# Fitting a minibinder to dynactin subunit 5

How does a small helical protein grip a surface that is partly greasy and partly charged? This site on dynactin subunit 5 sets valines, prolines and phenylalanines beside arginines and a lysine, so a binder must cover nonpolar groups without stranding charges.

The target: MELGELLYNKSEYIETASGNKVSRQSVLCGSQNIVLNGKTIVMNDCIIRGDLANVRVGRHCVVKSRSVIRPPFKKFSKGVAFFPLHIGDHVFIEEDCVVNAAQIGSYVHVGKNCVIGRRCVLKDCCKILDNTVLPPETVVPPFTVFSGCPGNLGC

The starting binder, of 91 residues: GRRRRREREAERILERLERRLRRARREYPDDDMEFIVAAQDLVFEAMLEIQRLGMKGSRHMRKARRILAVLSSPDGDGDAVLARFERILAQ

Modelled complex:
Amino acid sequence: MELGELLYNKSEYIETASGNKVSRQSVLCGSQNIVLNGKTIVMNDCIIRGDLANVRVGRHCVVKSRSVIRPPFKKFSKGVAFFPLHIGDHVFIEEDCVVNAAQIGSYVHVGKNCVIGRRCVLKDCCKILDNTVLPPETVVPPFTVFSGCPGNLGC
Amino acid sequence: GRRRRREREAERILERLERRLRRARREYPDDDMEFIVAAQDLVFEAMLEIQRLGMKGSRHMRKARRILAVLSSPDGDGDAVLARFERILAQ
Repeated sequence: MELGELLYNKSEYIETASGNKVSRQSVLCGSQNIVLNGKTIVMNDCIIRGDLANVRVGRHCVVKSRSVIRPPFKKFSKGVAFFPLHIGDHVFIEEDCVVNAAQIGSYVHVGKNCVIGRRCVLKDCCKILDNTVLPPETVVPPFTVFSGCPGNLGC
Repeated sequence: GRRRRREREAERILERLERRLRRARREYPDDDMEFIVAAQDLVFEAMLEIQRLGMKGSRHMRKARRILAVLSSPDGDGDAVLARFERILAQ
């Protein structure tokens, strides 16, 4: 028995032809609009809202438990529209995140309990620290560690 | 002291959020998607305010995250969603 089998139960996951592992307890809404490019893991109780707009997730990503991947919206004078969400390769999204980004690059790490505001852009190789709330339309530059905390009030 | 002041201010933020969520439902009584979208922005503003207080790990932020999680789910109509918000905020 490999060490990996001790850390997760293979019977709890659906394996796709391209090698993705998707928890049977995750909710993929509008699955025809969701593309996982391969060898990507979606853990239990995640929600991916492909019913709102197209969602693309690259190769070798991990979306940890209870995280939500939800396409961003924009308000117009007569309604609301949802826009595609694109995640690159080698992206690690920790537990309990809500991701409303327009784009996440490659080699990005999103810490636990983060909220990525609508239409944020997270460039390659950036890291969002645990418990960070990113304002809408924030652009995080490449190779940056971002906490999102605007003050020094004991964050 | 200072911690109690921040907690009271965070509580005021959540009280304001509840009033704004109720108002948003009245503004969009027959359009659940418009209500959900408005509610998301309101919760997000509250979360940013709590973050500015230095209270990222507080019970107040956890309540706001739970509300945001409800808003992110595909289930429920606007009245059911609002009822869930009120239960979360009352805890």

Every structure and binding effect described here is a computed prediction, not a measurement. Each variant is compared with the parent, the best design so far, and mutated positions always belong to the binder.

## Helix 2 and the target's basic side

What happens with V to L at position 37, Q to E at 40, D to E at 41 and S to G at 73? V37 lies against target F73, K75 and V80, Q40 hydrogen-bonds to target R70, D41 pairs with target K75 and R118, and loop residue S73 grazes target I47 and R49. The variant is predicted to strengthen binding and becomes the parent. L37 retains F73 and V80, E40 forms a salt bridge with R70, E41 keeps K75, and G73's backbone bonds to R49. The added acid plausibly suits these basic neighbors, though no mutation is isolated.

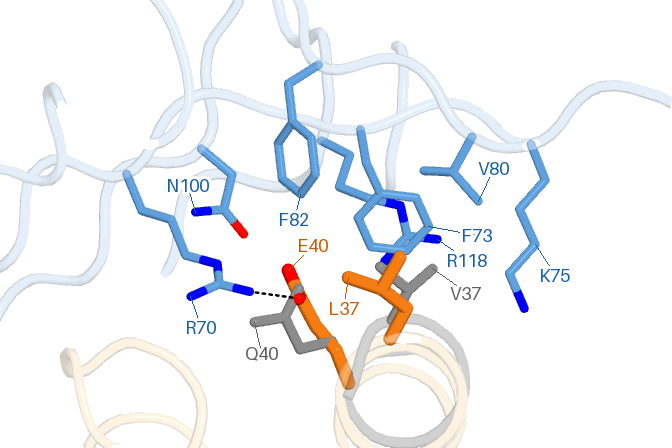
Positions 37 (V to L) and 40 (Q to E) near target R70, F73 and V80, with old side chains gray, new ones orange and target residues blue. In every panel, a dashed line is a polar contact in that particular model; only those that persist from model to model count as bonds in the text.

What about E to A at position 40 with R to K at 65? E40 engages target R70 and F73, while R65, on helix 3, rests on target N113. This variant is far inferior by the score. K65 bonds to N113's backbone and reaches target V115, but A40 holds nothing steadily, making the lost salt bridge the likelier cause.

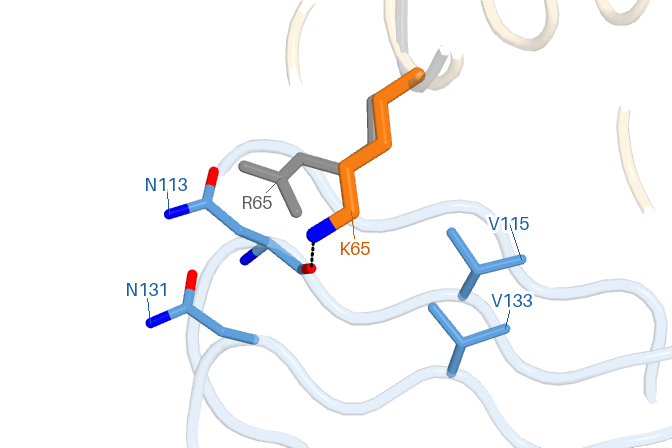
R to K at position 65, near target N113 and V115.

## The loops and the end of helix 3

Suppose we combine L to M at position 48, K to G at 56, S to D at 72 and G to S at 73? L48 covers target V133 and P135, and loop residue K56 meets target N131, S147 and C149. The backbone of S72, ending helix 3, bonds to target R49 and R70, and G73's to R49. Predicted binding weakens sharply. The binder cannot be placed reliably, so contacts offer no explanation.

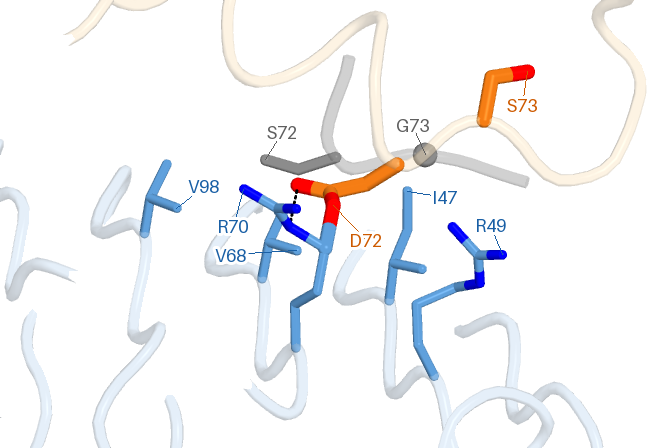
S to D at position 72 and G to S at 73, near target R49 and R70.

How do E to D at position 40, E to Y at 41, K to R at 56 and G to A at 73 fare? The parent's residues hold target R70, K75, N131 and R49, respectively. The score is essentially unchanged. D40 pairs with target R70 and R118, Y41 lies against target F73, K75 and R118, R56 adds target C155, and A73 keeps its backbone bond. Binder E34 now pairs with K75, perhaps compensating for the acid removed at 41.

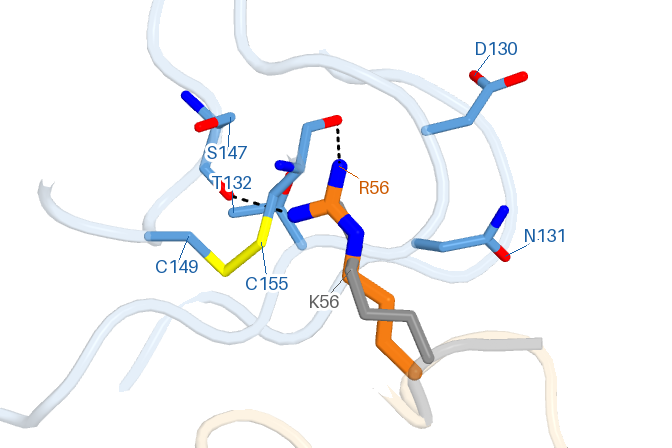
K to R at position 56, near target N131, S147 and C155.

And S to D at position 72 with P to L at 74? Besides its backbone bonds, S72 touches target V68, while loop residue P74 sits on target I47. The pair is predicted to weaken binding greatly. D72 gains a salt bridge with target R70, but binder residues 71 to 73 lose their backbone bonds to the target, and L74 only brushes target R49. One new charge pair apparently cannot replace that backbone fit.

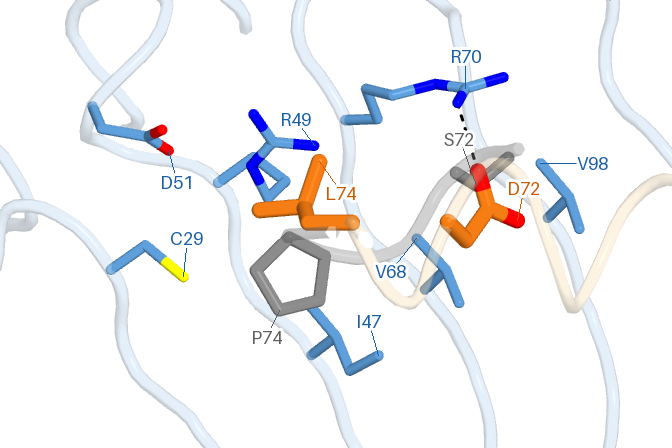
S to D at position 72 and P to L at 74, near target I47, R49 and R70.

What follows from K to L at position 56 and R to L at 65? K56 bonds to the backbone of target S147, and R65 leans on target N113. Predicted binding holds level. L56 spreads over target N131, G148, C149 and C155, and L65 keeps N113, suggesting that neither positive charge is essential.

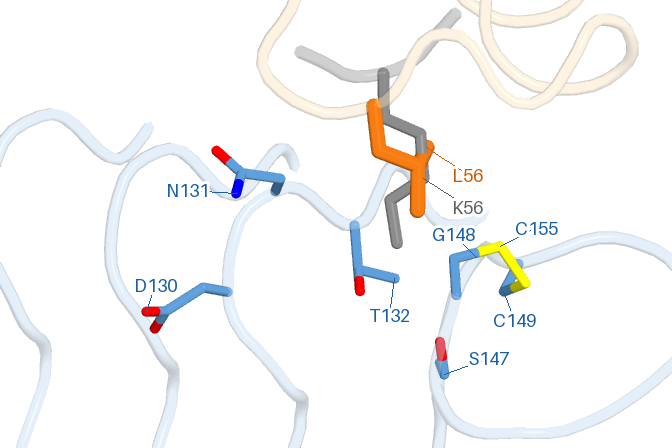
K to L at position 56, near target N131, G148, C149 and C155.

What of L to I at position 37, A to S at 38, E to K at 41 and K to I at 56? L37 covers target F73 and V80, A38 skims target K75, E41 pairs with that lysine, and K56 meets target N131. By the score, the variant is much inferior. I37 and I56 keep similar packing, S38 has no lasting contact, and K41 loses the salt bridge. Since tyrosine was tolerated at 41, repulsion from K75 is a likelier culprit than the missing acid alone.

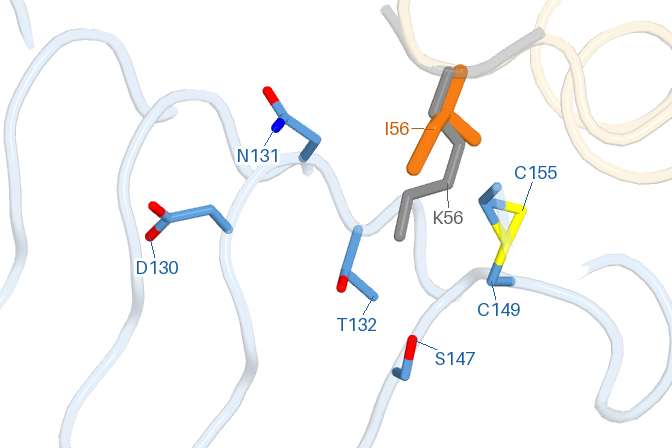
K to I at position 56, near target N131, C149 and C155.

What comes of G to F at position 54, M to W at 61, R to N at 65 and S to W at 72? Loop residue G54 grazes the target's C-terminus, while along helix 3, M61, R65 and S72 touch target V133, N113 and V68. The mutations are predicted to weaken binding severely, and no dependable arrangement emerges. Three new aromatic side chains may crowd the interface, but that is conjecture.

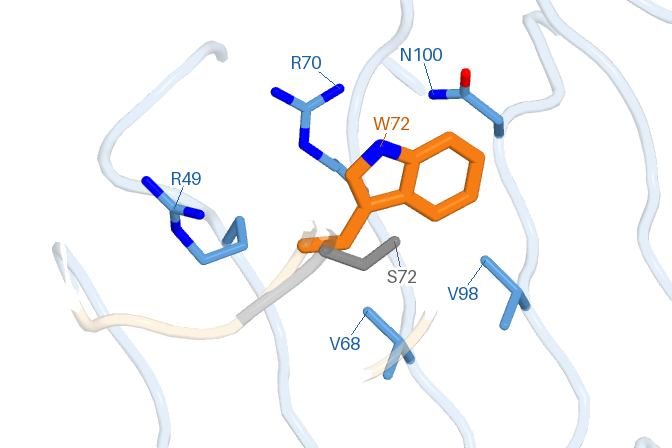
S to W at position 72, near target R49, V68 and R70.

How about L to R at position 53 and S to R at 72? L53, on helix 2, has no stable partner, whereas S72's backbone holds target R49 and R70. The result is far inferior by the score. R53 finds no partner either, and R72 retains target V68 but loses both backbone bonds. A long cation probably fits poorly beside two target arginines.

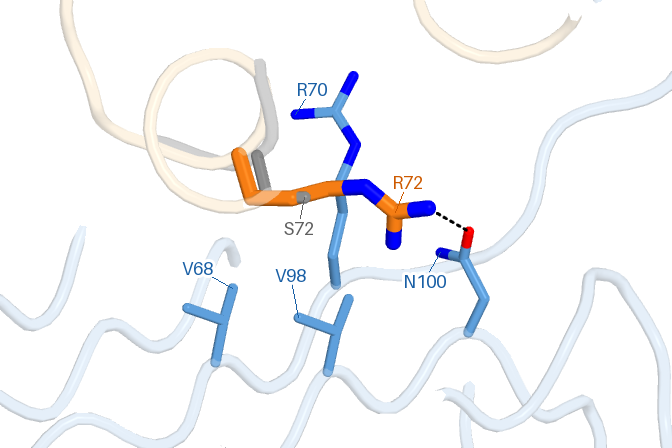
S to R at position 72, near target V68 and R70.

## Around the target's valines

What do G to A at position 57 and L to I at 68 bring? Loop residue G57 makes no steady contact, and L68, on helix 3, covers target V98 and V115. This variant is superior by the score and becomes the parent. I68 covers the same valines and A57 just reaches target N131. Elsewhere, binder E40 adds a salt bridge to target R118, and binder S72 hydrogen-bonds to target N100. Branched isoleucine may seat the helix differently, or alanine may stiffen the loop; their effects cannot be separated.

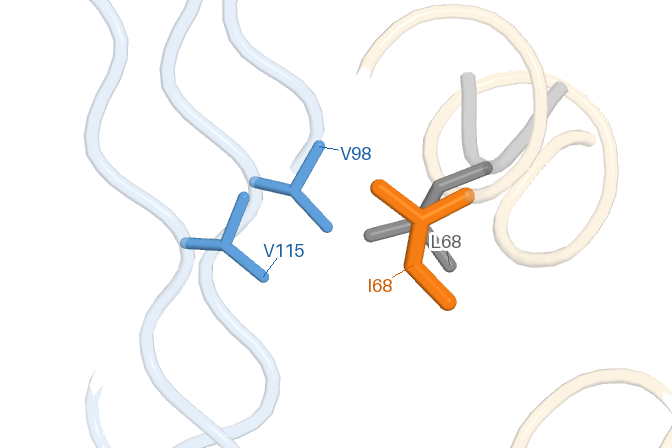
L to I at position 68, near target V98 and V115.

Next, what of E to D at position 34, F to I at 44, I to M at 68 and S to A at 72? E34 pairs with target K75, F44 spans target V115, G117, V133 and P136, I68 covers target V98 and V115, and S72 bonds to target N100. Predicted binding barely moves. D34 loses its salt bridge and I44 keeps only V133 and P136, while M68 retains both valines and A72 preserves the backbone bond to target R49. Nonpolar coverage seemingly matters more than exact identity here.

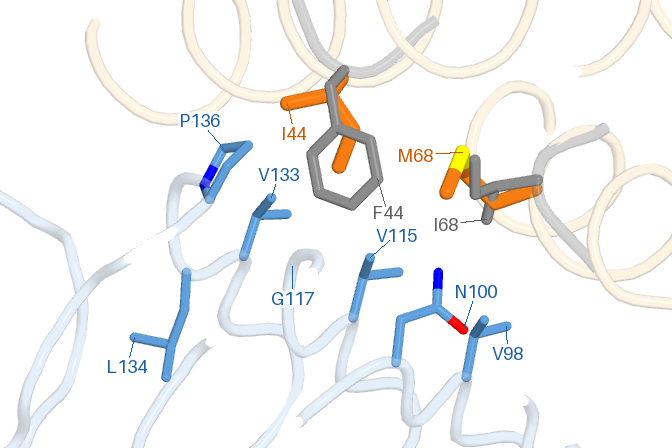
F to I at position 44 and I to M at 68, near target V98, V115, V133 and P136.

What happens with K to A at position 56 and G to F at 76? K56 touches target N131, S147 and C155, and loop residue G76 has no regular partner. The variant ties with the parent by the score. A56 keeps only N131, and F76 rests on target R49. Either both contacts matter little, or loss and gain cancel.

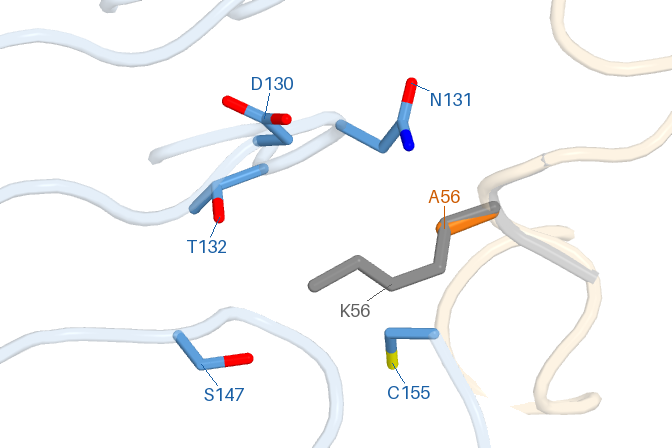
K to A at position 56, near target N131, S147 and C155.

Suppose the mutations are Q to R at position 51, K to R at 56, M to V at 61 and R to M at 65? Q51, on helix 2, hydrogen-bonds to the backbone of target V133, whose side chain M61 touches. K56 meets target N131, and R65 target N113 and V115. Predicted binding falls steeply, leaving the binder's placement uncertain. Arginine at 56 was tolerated earlier, so suspicion falls on the other three.

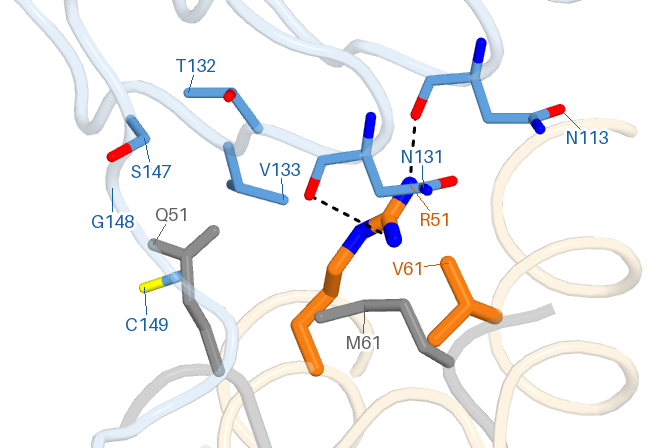
Q to R at position 51 and M to V at 61, near target N131 and V133.

And M to Q at position 47, Q to R at 51, R to K at 65 and S to T at 72? M47 covers target V115 and V133, Q51 bonds to V133, R65 meets target N113, and S72 holds target R49 and N100. This combination is greatly inferior by the score, with no trustworthy model of the complex. Polar glutamine may suit the valines poorly, and arginine at 51 recurs, but neither is tested alone.

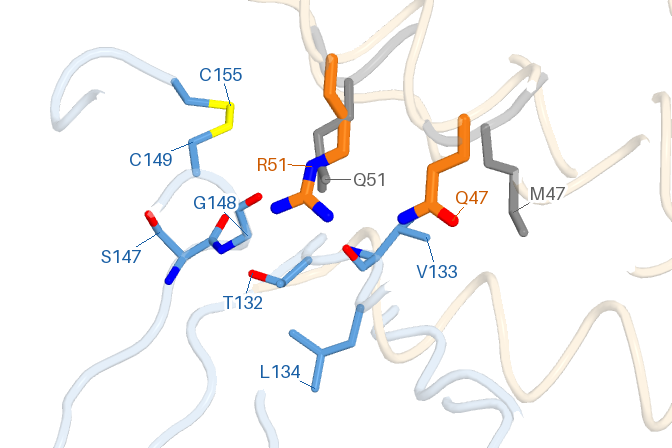
M to Q at position 47 and Q to R at 51, near target V133, with the variant laid onto the parent's pose.

What about L to S at position 48 with S to G at 72? L48 lies on target V133 and P135, and S72 engages target R49, R70 and N100. The pair is predicted to weaken binding considerably. The binder shifts: S48 holds nothing steadily, G72 keeps only its backbone bond to R49, and binder M47 and Q51 lose their packing and hydrogen bond to V133, respectively. Removing leucine probably loosens the nonpolar core, though flexible glycine may contribute.

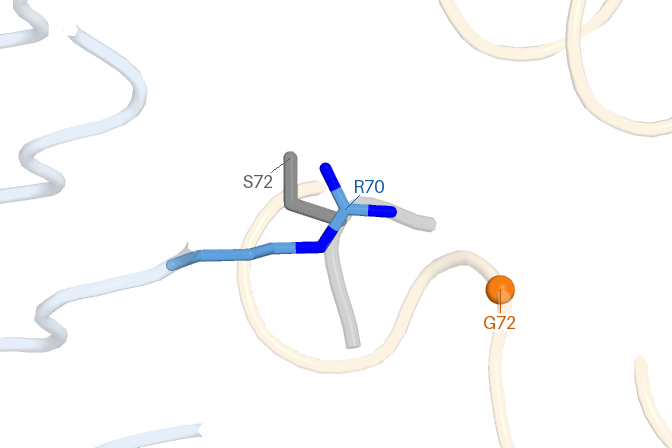
S to G at position 72, near target R70, with the parent laid onto the new pose.

## The whole interface

The best design overall carries L37, E40, E41, G73, A57 and I68. It is superior to the start by the score, and its interface is predicted with confidence.

Its sequence: GRRRRREREAERILERLERRLRRARREYPDDDMEFILAAEELVFEAMLEIQRLGMKASRHMRKARRIIAVLSGPDGDGDAVLARFERILAQ

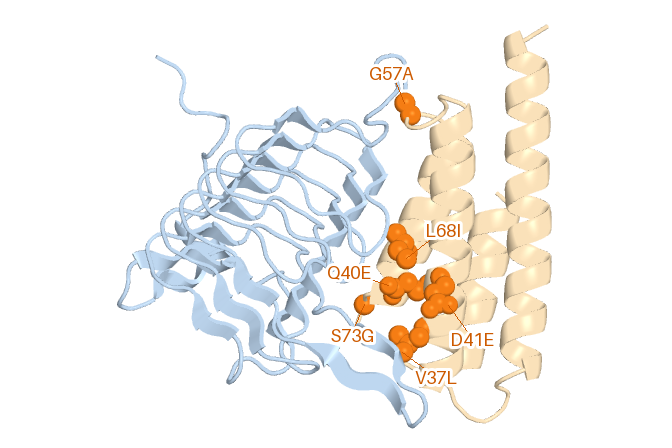
The final complex, target pale blue and binder pale orange, with side chains that differ from the start as orange spheres.

What does this target want? The predictions favor nonpolar binder residues at 44, 47, 48, 61 and 68 over target V98, V115, V133 and the neighboring prolines, with binder Q51 bonding to V133's backbone. They favor binder L37 against target F73 and an acid at 40 facing target R70 and R118. Position 72 does best with serine or alanine, keeping the binder's backbone against target R49, while 56 accepts varied side chains.

Although these mutations were tested only in combination, the predictions argue against losing the acid at 40, lysine at 41, polar residues at 47 or 48, arginine at 51, and bulk or charge at 72.